Client: The target is an EamA domain-containing protein from Bradyrhizobium.

Target sequence: MNVLQISIAAMPFLLALTSRMGKAIVPCLLTSIFTVLLGAEPHRAVVAWCVGMLIAAVALRERLRAG

Starting binder: LKEFLKKLSIKELIKLFGIISGFPELAEEIEEKYKDYSPEEWAEVTVEYAEEMLEDFIKAGASEEEIEMAKHIVIPSKMVLEYAKNN

Here is the predicted structure of the unmutated complex.
Amino acid sequence: MNVLQISIAAMPFLLALTSRMGKAIVPCLLTSIFTVLLGAEPHRAVVAWCVGMLIAAVALRERLRAG
Amino acid sequence: LKEFLKKLSIKELIKLFGIISGFPELAEEIEEKYKDYSPEEWAEVTVEYAEEMLEDFIKAGASEEEIEMAKHIVIPSKMVLEYAKNN
């Protein structure tokens, strides 16, 4: 994995640890895990990252609307 | 586990992600909507959605902490887009 892939994988992990993510915690952690595990396949790693963060973002928007 | 994930199709990967994260229906909707997208296109729509999320937080008057959190999703999404364009 190159330095950029490491940075991309680390940011959702740090968000999950340092922010109040609520229902988005698991998607963020899973995003980091899948990005690292798929790191040798850049195209799949990108898709996995995007899917995970889309799920997290939807969860955060729903939480915002609810309260 | 790494070898297992490498064997999955994109559809299977998305479904697995949804099941594990607790959002199986949302993952299915996302897969159906974007299944034929290139990695760059996936990154483009992710940046767009993240920016919409940030704007929603700002409009709702979310705390500075919540807005900063949203910015920390937008920033890496743009990094992923640049990564996709170069790979």

Consultant: Every structure and outcome here is a computed prediction, untested by experiment.

Client: The first candidate is F17I. In helix 2, the binder's Phe17 touches the target's Pro27, Leu30, Thr31, Phe34, Gly52 and Ile55. What happens?

Consultant: It outperforms the start in silico and becomes the reference, the design that edits build on and are compared with. Ile17 keeps target Leu30 and Phe34 and trades the rest for Ala48 and Val51. A compact, branched side chain probably fits this nonpolar patch better.

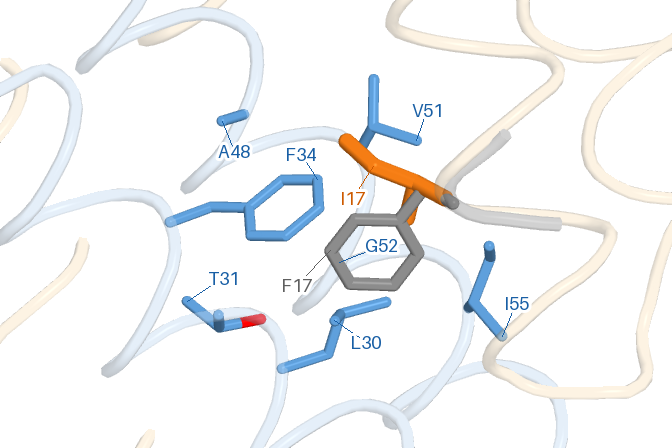
F17I, with the old side chain gray, the new one orange, and target residues including Leu30, Phe34, Ala48 and Val51 blue. Only one of the repeated predictions is pictured each time, with dashes for its possible hydrogen bonds; the description keeps to bonds found in a majority of the models.

Client: What about K6M with A27G? Binder Lys6 touches target Glu41 and makes a backbone hydrogen bond to Arg44, while binder Ala27 only grazes target Ile55.

Consultant: The pair is superior by the score, so both edits join the reference. Met6 retains the lysine's contacts and adds target Leu38; Gly27 has no lasting contact. Binder Ser21 and Ile30 also gain target Ile55. Extra nonpolar packing may help, but neither edit can be credited alone.

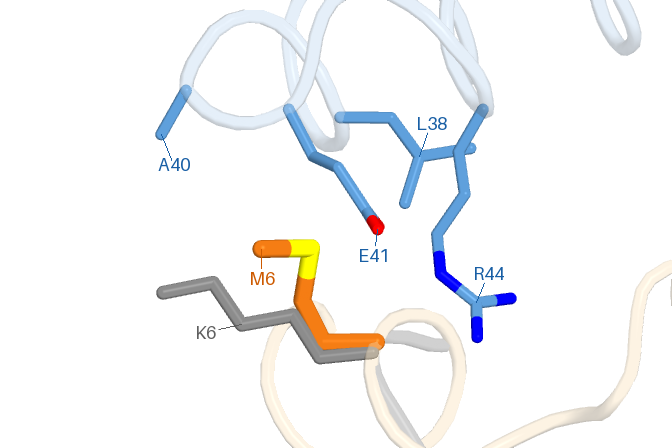
K6M beside target Leu38, Glu41 and Arg44.

Client: Binder Ile30, in helix 3, now rests against target Ile55. How does I30L fare?

Consultant: It comes out about level, and the reference stays. Leu30 reaches target Leu54 as well as Ile55, yet the added contact brings no evident benefit.

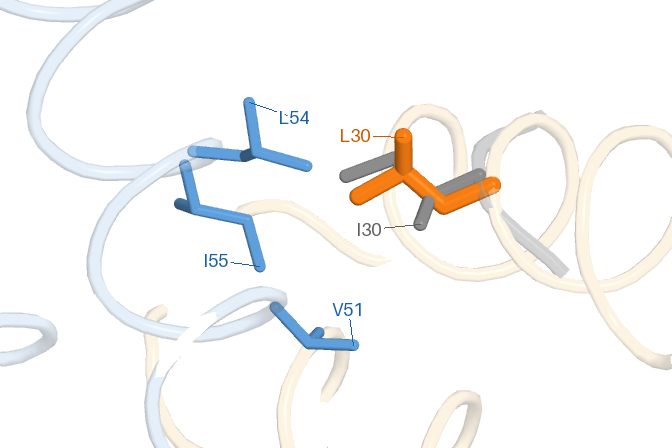
I30L with target Val51, Leu54 and Ile55.

Client: And D56P with E65D? Binder Asp56 forms a salt bridge with target Arg61, whereas binder Glu65 has no consistent target partner.

Consultant: This candidate is predicted to destabilize the complex greatly. Asp65 bridges to target Arg20, but Pro56 loses Arg61, as do binder Tyr49, Glu52 and Met53. Proline removes a charge and may distort helix 4, although its effect is not isolated here.

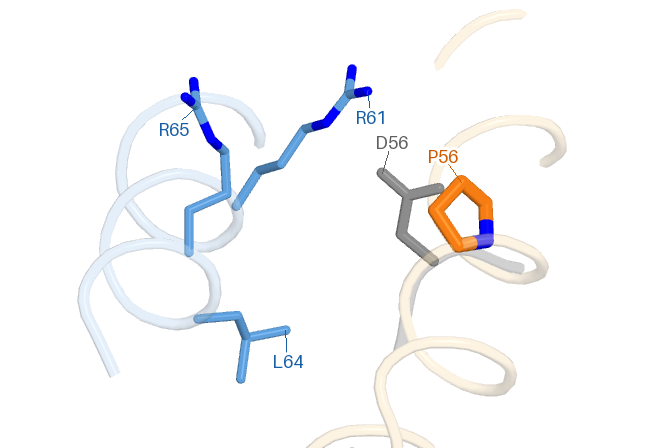
D56P near target Arg61, Leu64 and Arg65.

Client: In helix 1, binder Leu5 lies against target Phe34, Leu37 and Leu38. What does L5W do?

Consultant: It underperforms the reference in silico. Trp5 loses Leu38, and binder Leu13 and Leu16 come away from target Phe34. The bulky ring seems to disturb the packing around it.

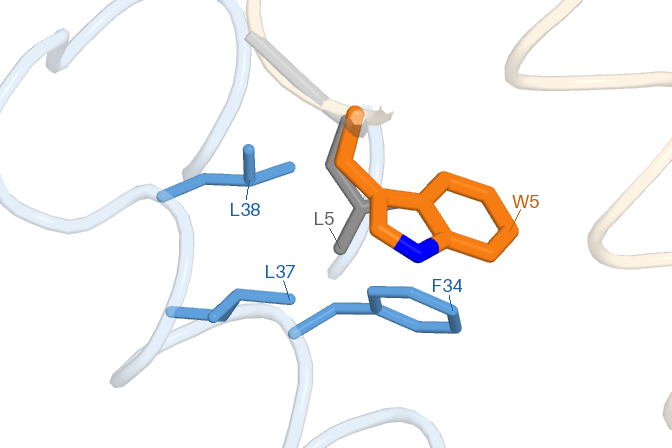
L5W with target Phe34, Leu37 and Leu38.

Client: E65K reverses a charge in binder helix 5, where Glu65 makes no persistent target contact. What follows?

Consultant: The score is essentially unchanged, and the edit is not kept. Lys65 also stays clear of the target, which probably explains why the reversal matters little.

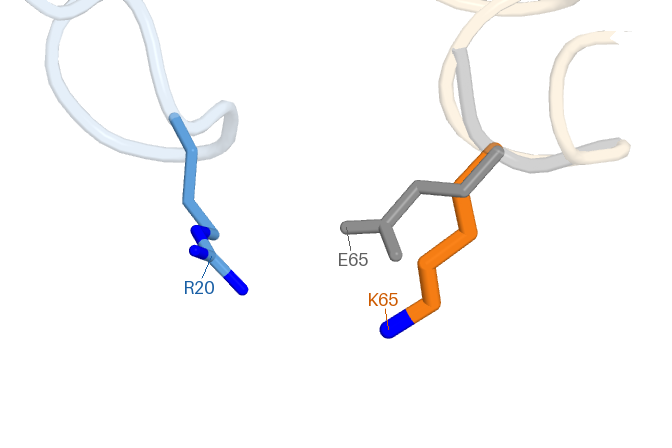
E65K and target Arg20.

Client: Binder Tyr49, in helix 4, touches target Leu54, Ala57, Val58 and Arg61, and hydrogen-bonds to that arginine. How about Y49I?

Consultant: That candidate is inferior by the score. Ile49 holds only Leu54, apparently lacking the ring's reach along the target helix, and it has no hydroxyl for hydrogen bonding.

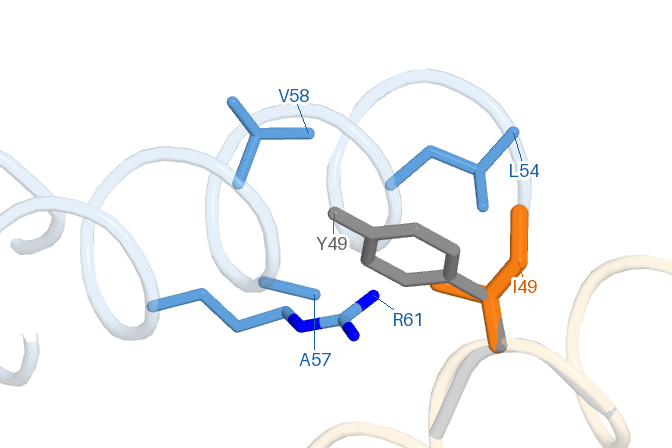
Y49I with target Leu54, Ala57, Val58 and Arg61.

Client: And Y49L, replacing the same tyrosine and its contacts?

Consultant: Leucine also underperforms in silico. It too keeps only target Leu54, and a new salt bridge from binder Glu66 to target Arg63 does not compensate. This suggests that losing the tyrosine matters more than how its replacement branches.

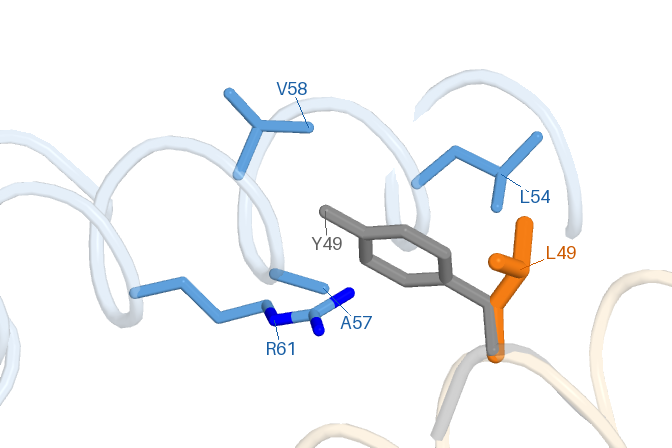
Y49L alongside target Leu54, Ala57, Val58 and Arg61.

Client: What happens with D56Y, at the binder aspartate that pairs with target Arg61?

Consultant: It is far inferior by the score. Tyr56 touches target Arg61 and Leu64, but the salt bridge is gone, along with the one from binder Glu52. Packing seems a poor substitute for a negative charge here.

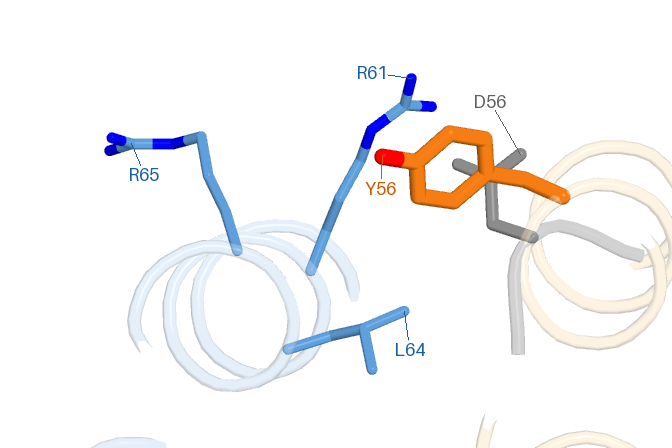
D56Y near target Arg61, Leu64 and Arg65.

Client: Next is F57K with M79G. Binder Phe57 meets target Leu60 and Leu64, and binder Met79 meets target Leu4.

Consultant: Together they underperform by a wide margin in silico. Lys57 only brushes those leucines, and Gly79 gives up Leu4 for a faint contact with target Ile8. Both edits remove hydrophobic packing, so either or both could be responsible.

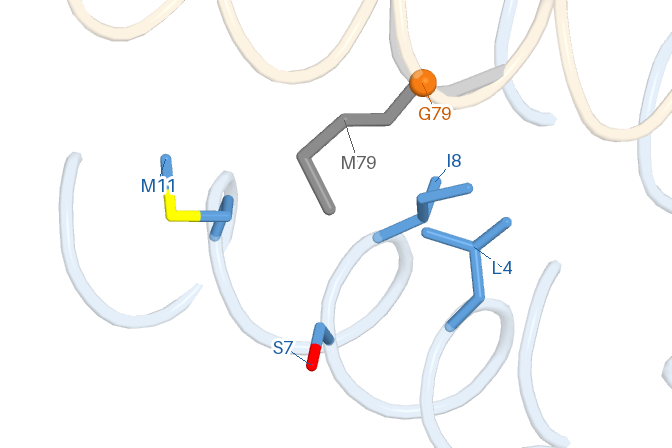
M79G with target Leu4, Ser7, Ile8 and Met11.

Client: Binder Leu13, in helix 2, sits against target Phe34, Leu38 and Arg44. What comes of L13T?

Consultant: The edit is predicted to destabilize the complex. Thr13 retains just Phe34, and binder Ile10 loses target His43 and Val47. Threonine is probably too short and polar to fill this space.

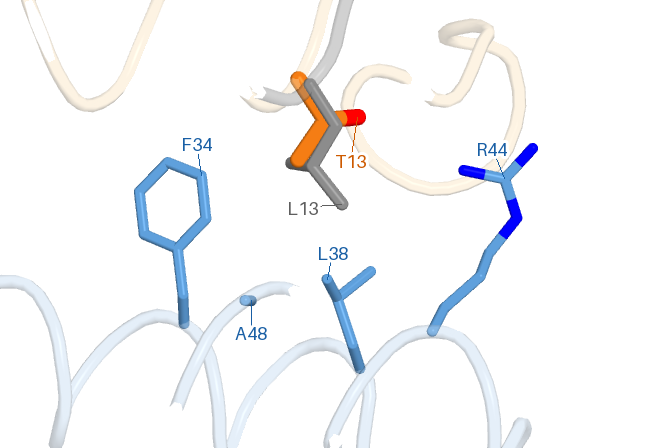
L13T among target Phe34, Leu38, Arg44 and Ala48.

Client: Binder Glu52, in helix 4, has a salt bridge to target Arg61. How does E52W compare?

Consultant: By the score, it is inferior to the reference. Trp52 still lies against Arg61 but cannot pair with its charge, which is the likely cost.

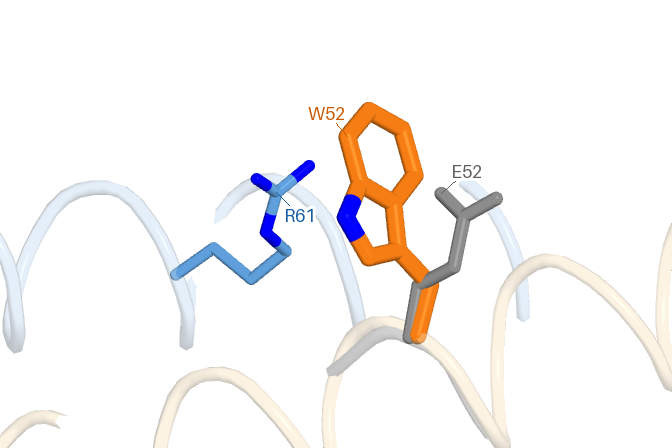
E52W beside target Arg61.

Client: What of L8W with Y49T? Binder Leu8, in a loop, makes a backbone hydrogen bond to target Arg44, and Tyr49 spans target Leu54 to Arg61.

Consultant: This combination is predicted to destabilize the complex severely. Trp8 preserves the backbone bond, while Thr49 reaches only Leu54. That echoes the other replacements of Tyr49, though the tryptophan may contribute to the larger drop.

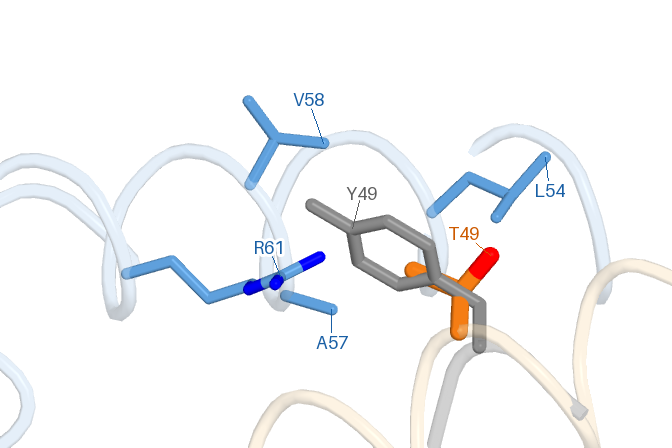
Y49T with target Leu54, Ala57, Val58 and Arg61.

Client: And L13V with F57R? Binder Leu13 contacts target Phe34, Leu38 and Arg44; binder Phe57 contacts target Leu60 and Leu64.

Consultant: In silico, the candidate underperforms badly. Val13 keeps only Phe34. Arg57 touches Leu64 and hydrogen-bonds to the backbone of Leu60. A shortened side chain and a charge on a nonpolar patch are both plausible causes, and their shares cannot be separated.

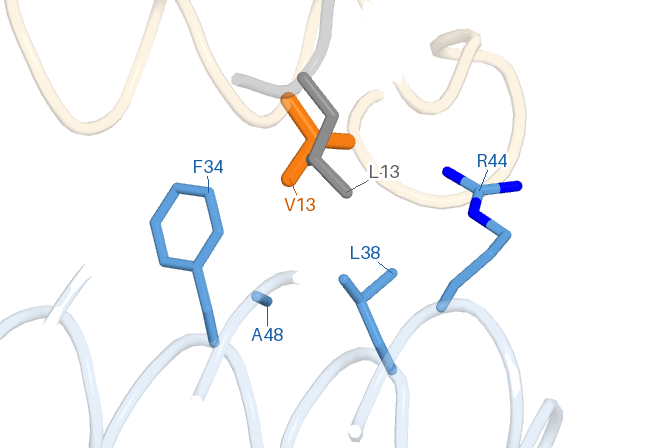
L13V among target Phe34, Leu38, Arg44 and Ala48.

Client: Binder Ile75, in helix 5, just skims target Met11. What does I75L change?

Consultant: It roughly ties with the reference, which stays as it is. Leu75 sits more fully against Met11, but the position appears to accept either side chain.

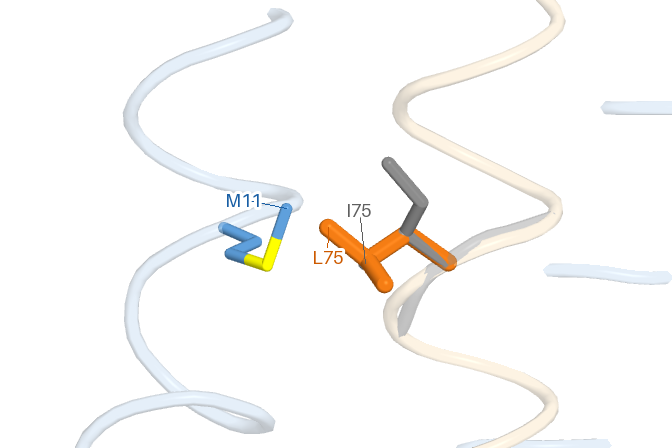
I75L next to target Met11.

Client: In helix 4, binder Pro39 touches target His43 and Val46. How does P39E turn out?

Consultant: It is markedly inferior by the score. Glu39 keeps both neighbors and adds hydrogen bonds to His43, so the local contacts do not explain the result. Farther along, binder Tyr49 loses packing with target Ala57 and Arg61, hinting that the proline helps position the helix.

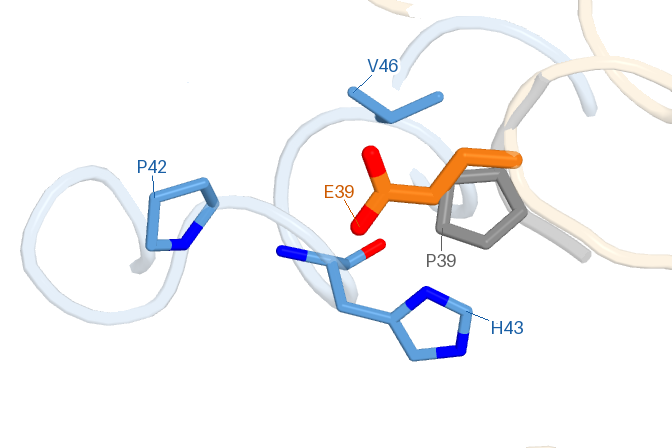
P39E with target Pro42, His43 and Val46.

Client: Binder Ser77, in helix 5, lies against target Trp49. What about S77I?

Consultant: It is predicted to destabilize the complex substantially. Ile77 keeps Trp49 and adds target Met53, but binder Thr46 loses Trp49 and binder Ile17 loses target Leu30. The larger side chain may crowd a tight spot and shift the interface.

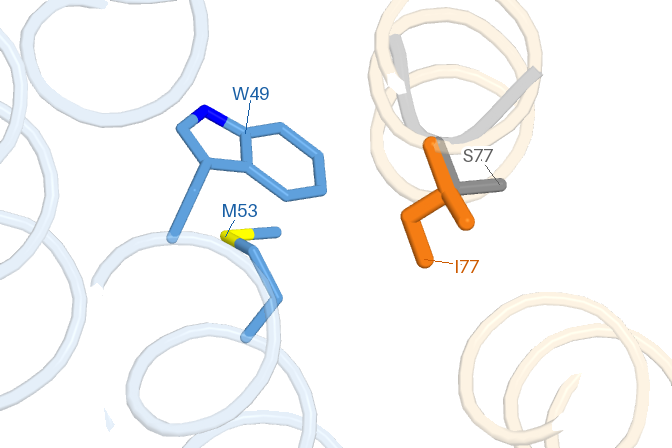
S77I beside target Trp49 and Met53.

Client: Which design is best overall?

Consultant: The predictions favor the second candidate, which carries F17I, K6M and A27G and none of the later edits.

Final binder: LKEFLMKLSIKELIKLIGIISGFPELGEEIEEKYKDYSPEEWAEVTVEYAEEMLEDFIKAGASEEEIEMAKHIVIPSKMVLEYAKNN

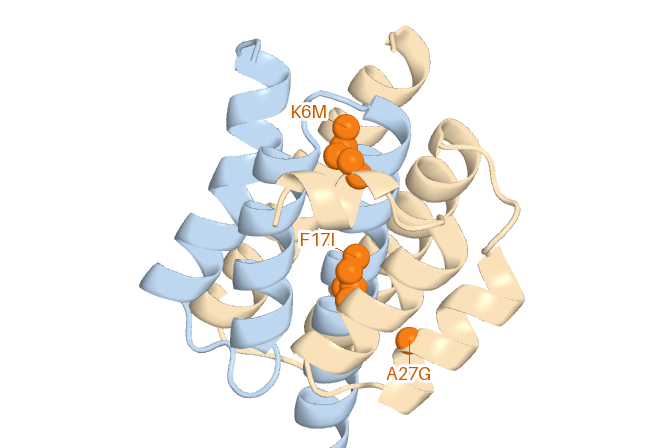
The whole final complex, with the target pale blue, the binder pale orange, and side chains that differ from the start as orange spheres.

Client: What does this target want from a binder?

Consultant: The predictions favor closely fitted hydrophobic side chains along its helices. Around target Phe34 and Leu38, that means leucine at binder positions 5 and 13, and isoleucine over phenylalanine at 17. Binder Met6 and Gly27 are supported only as a pair. Binder Phe57 and Met79 cover target leucines and look worth keeping, though that evidence also comes from combined edits.

At target Arg61, the predictions favor acidic partners at binder positions 52 and 56, with Tyr49 supplying both a broad ring and a hydrogen bond. They also favor proline at binder position 39 and a small residue at 77, while positions 30, 65 and 75 tolerate the single edits tried.

They disfavor removing those acids, shortening binder Leu13 or Tyr49, and adding bulk at 5 or 77. In these models, a new contact is no guarantee of improvement, especially when existing ones are lost elsewhere.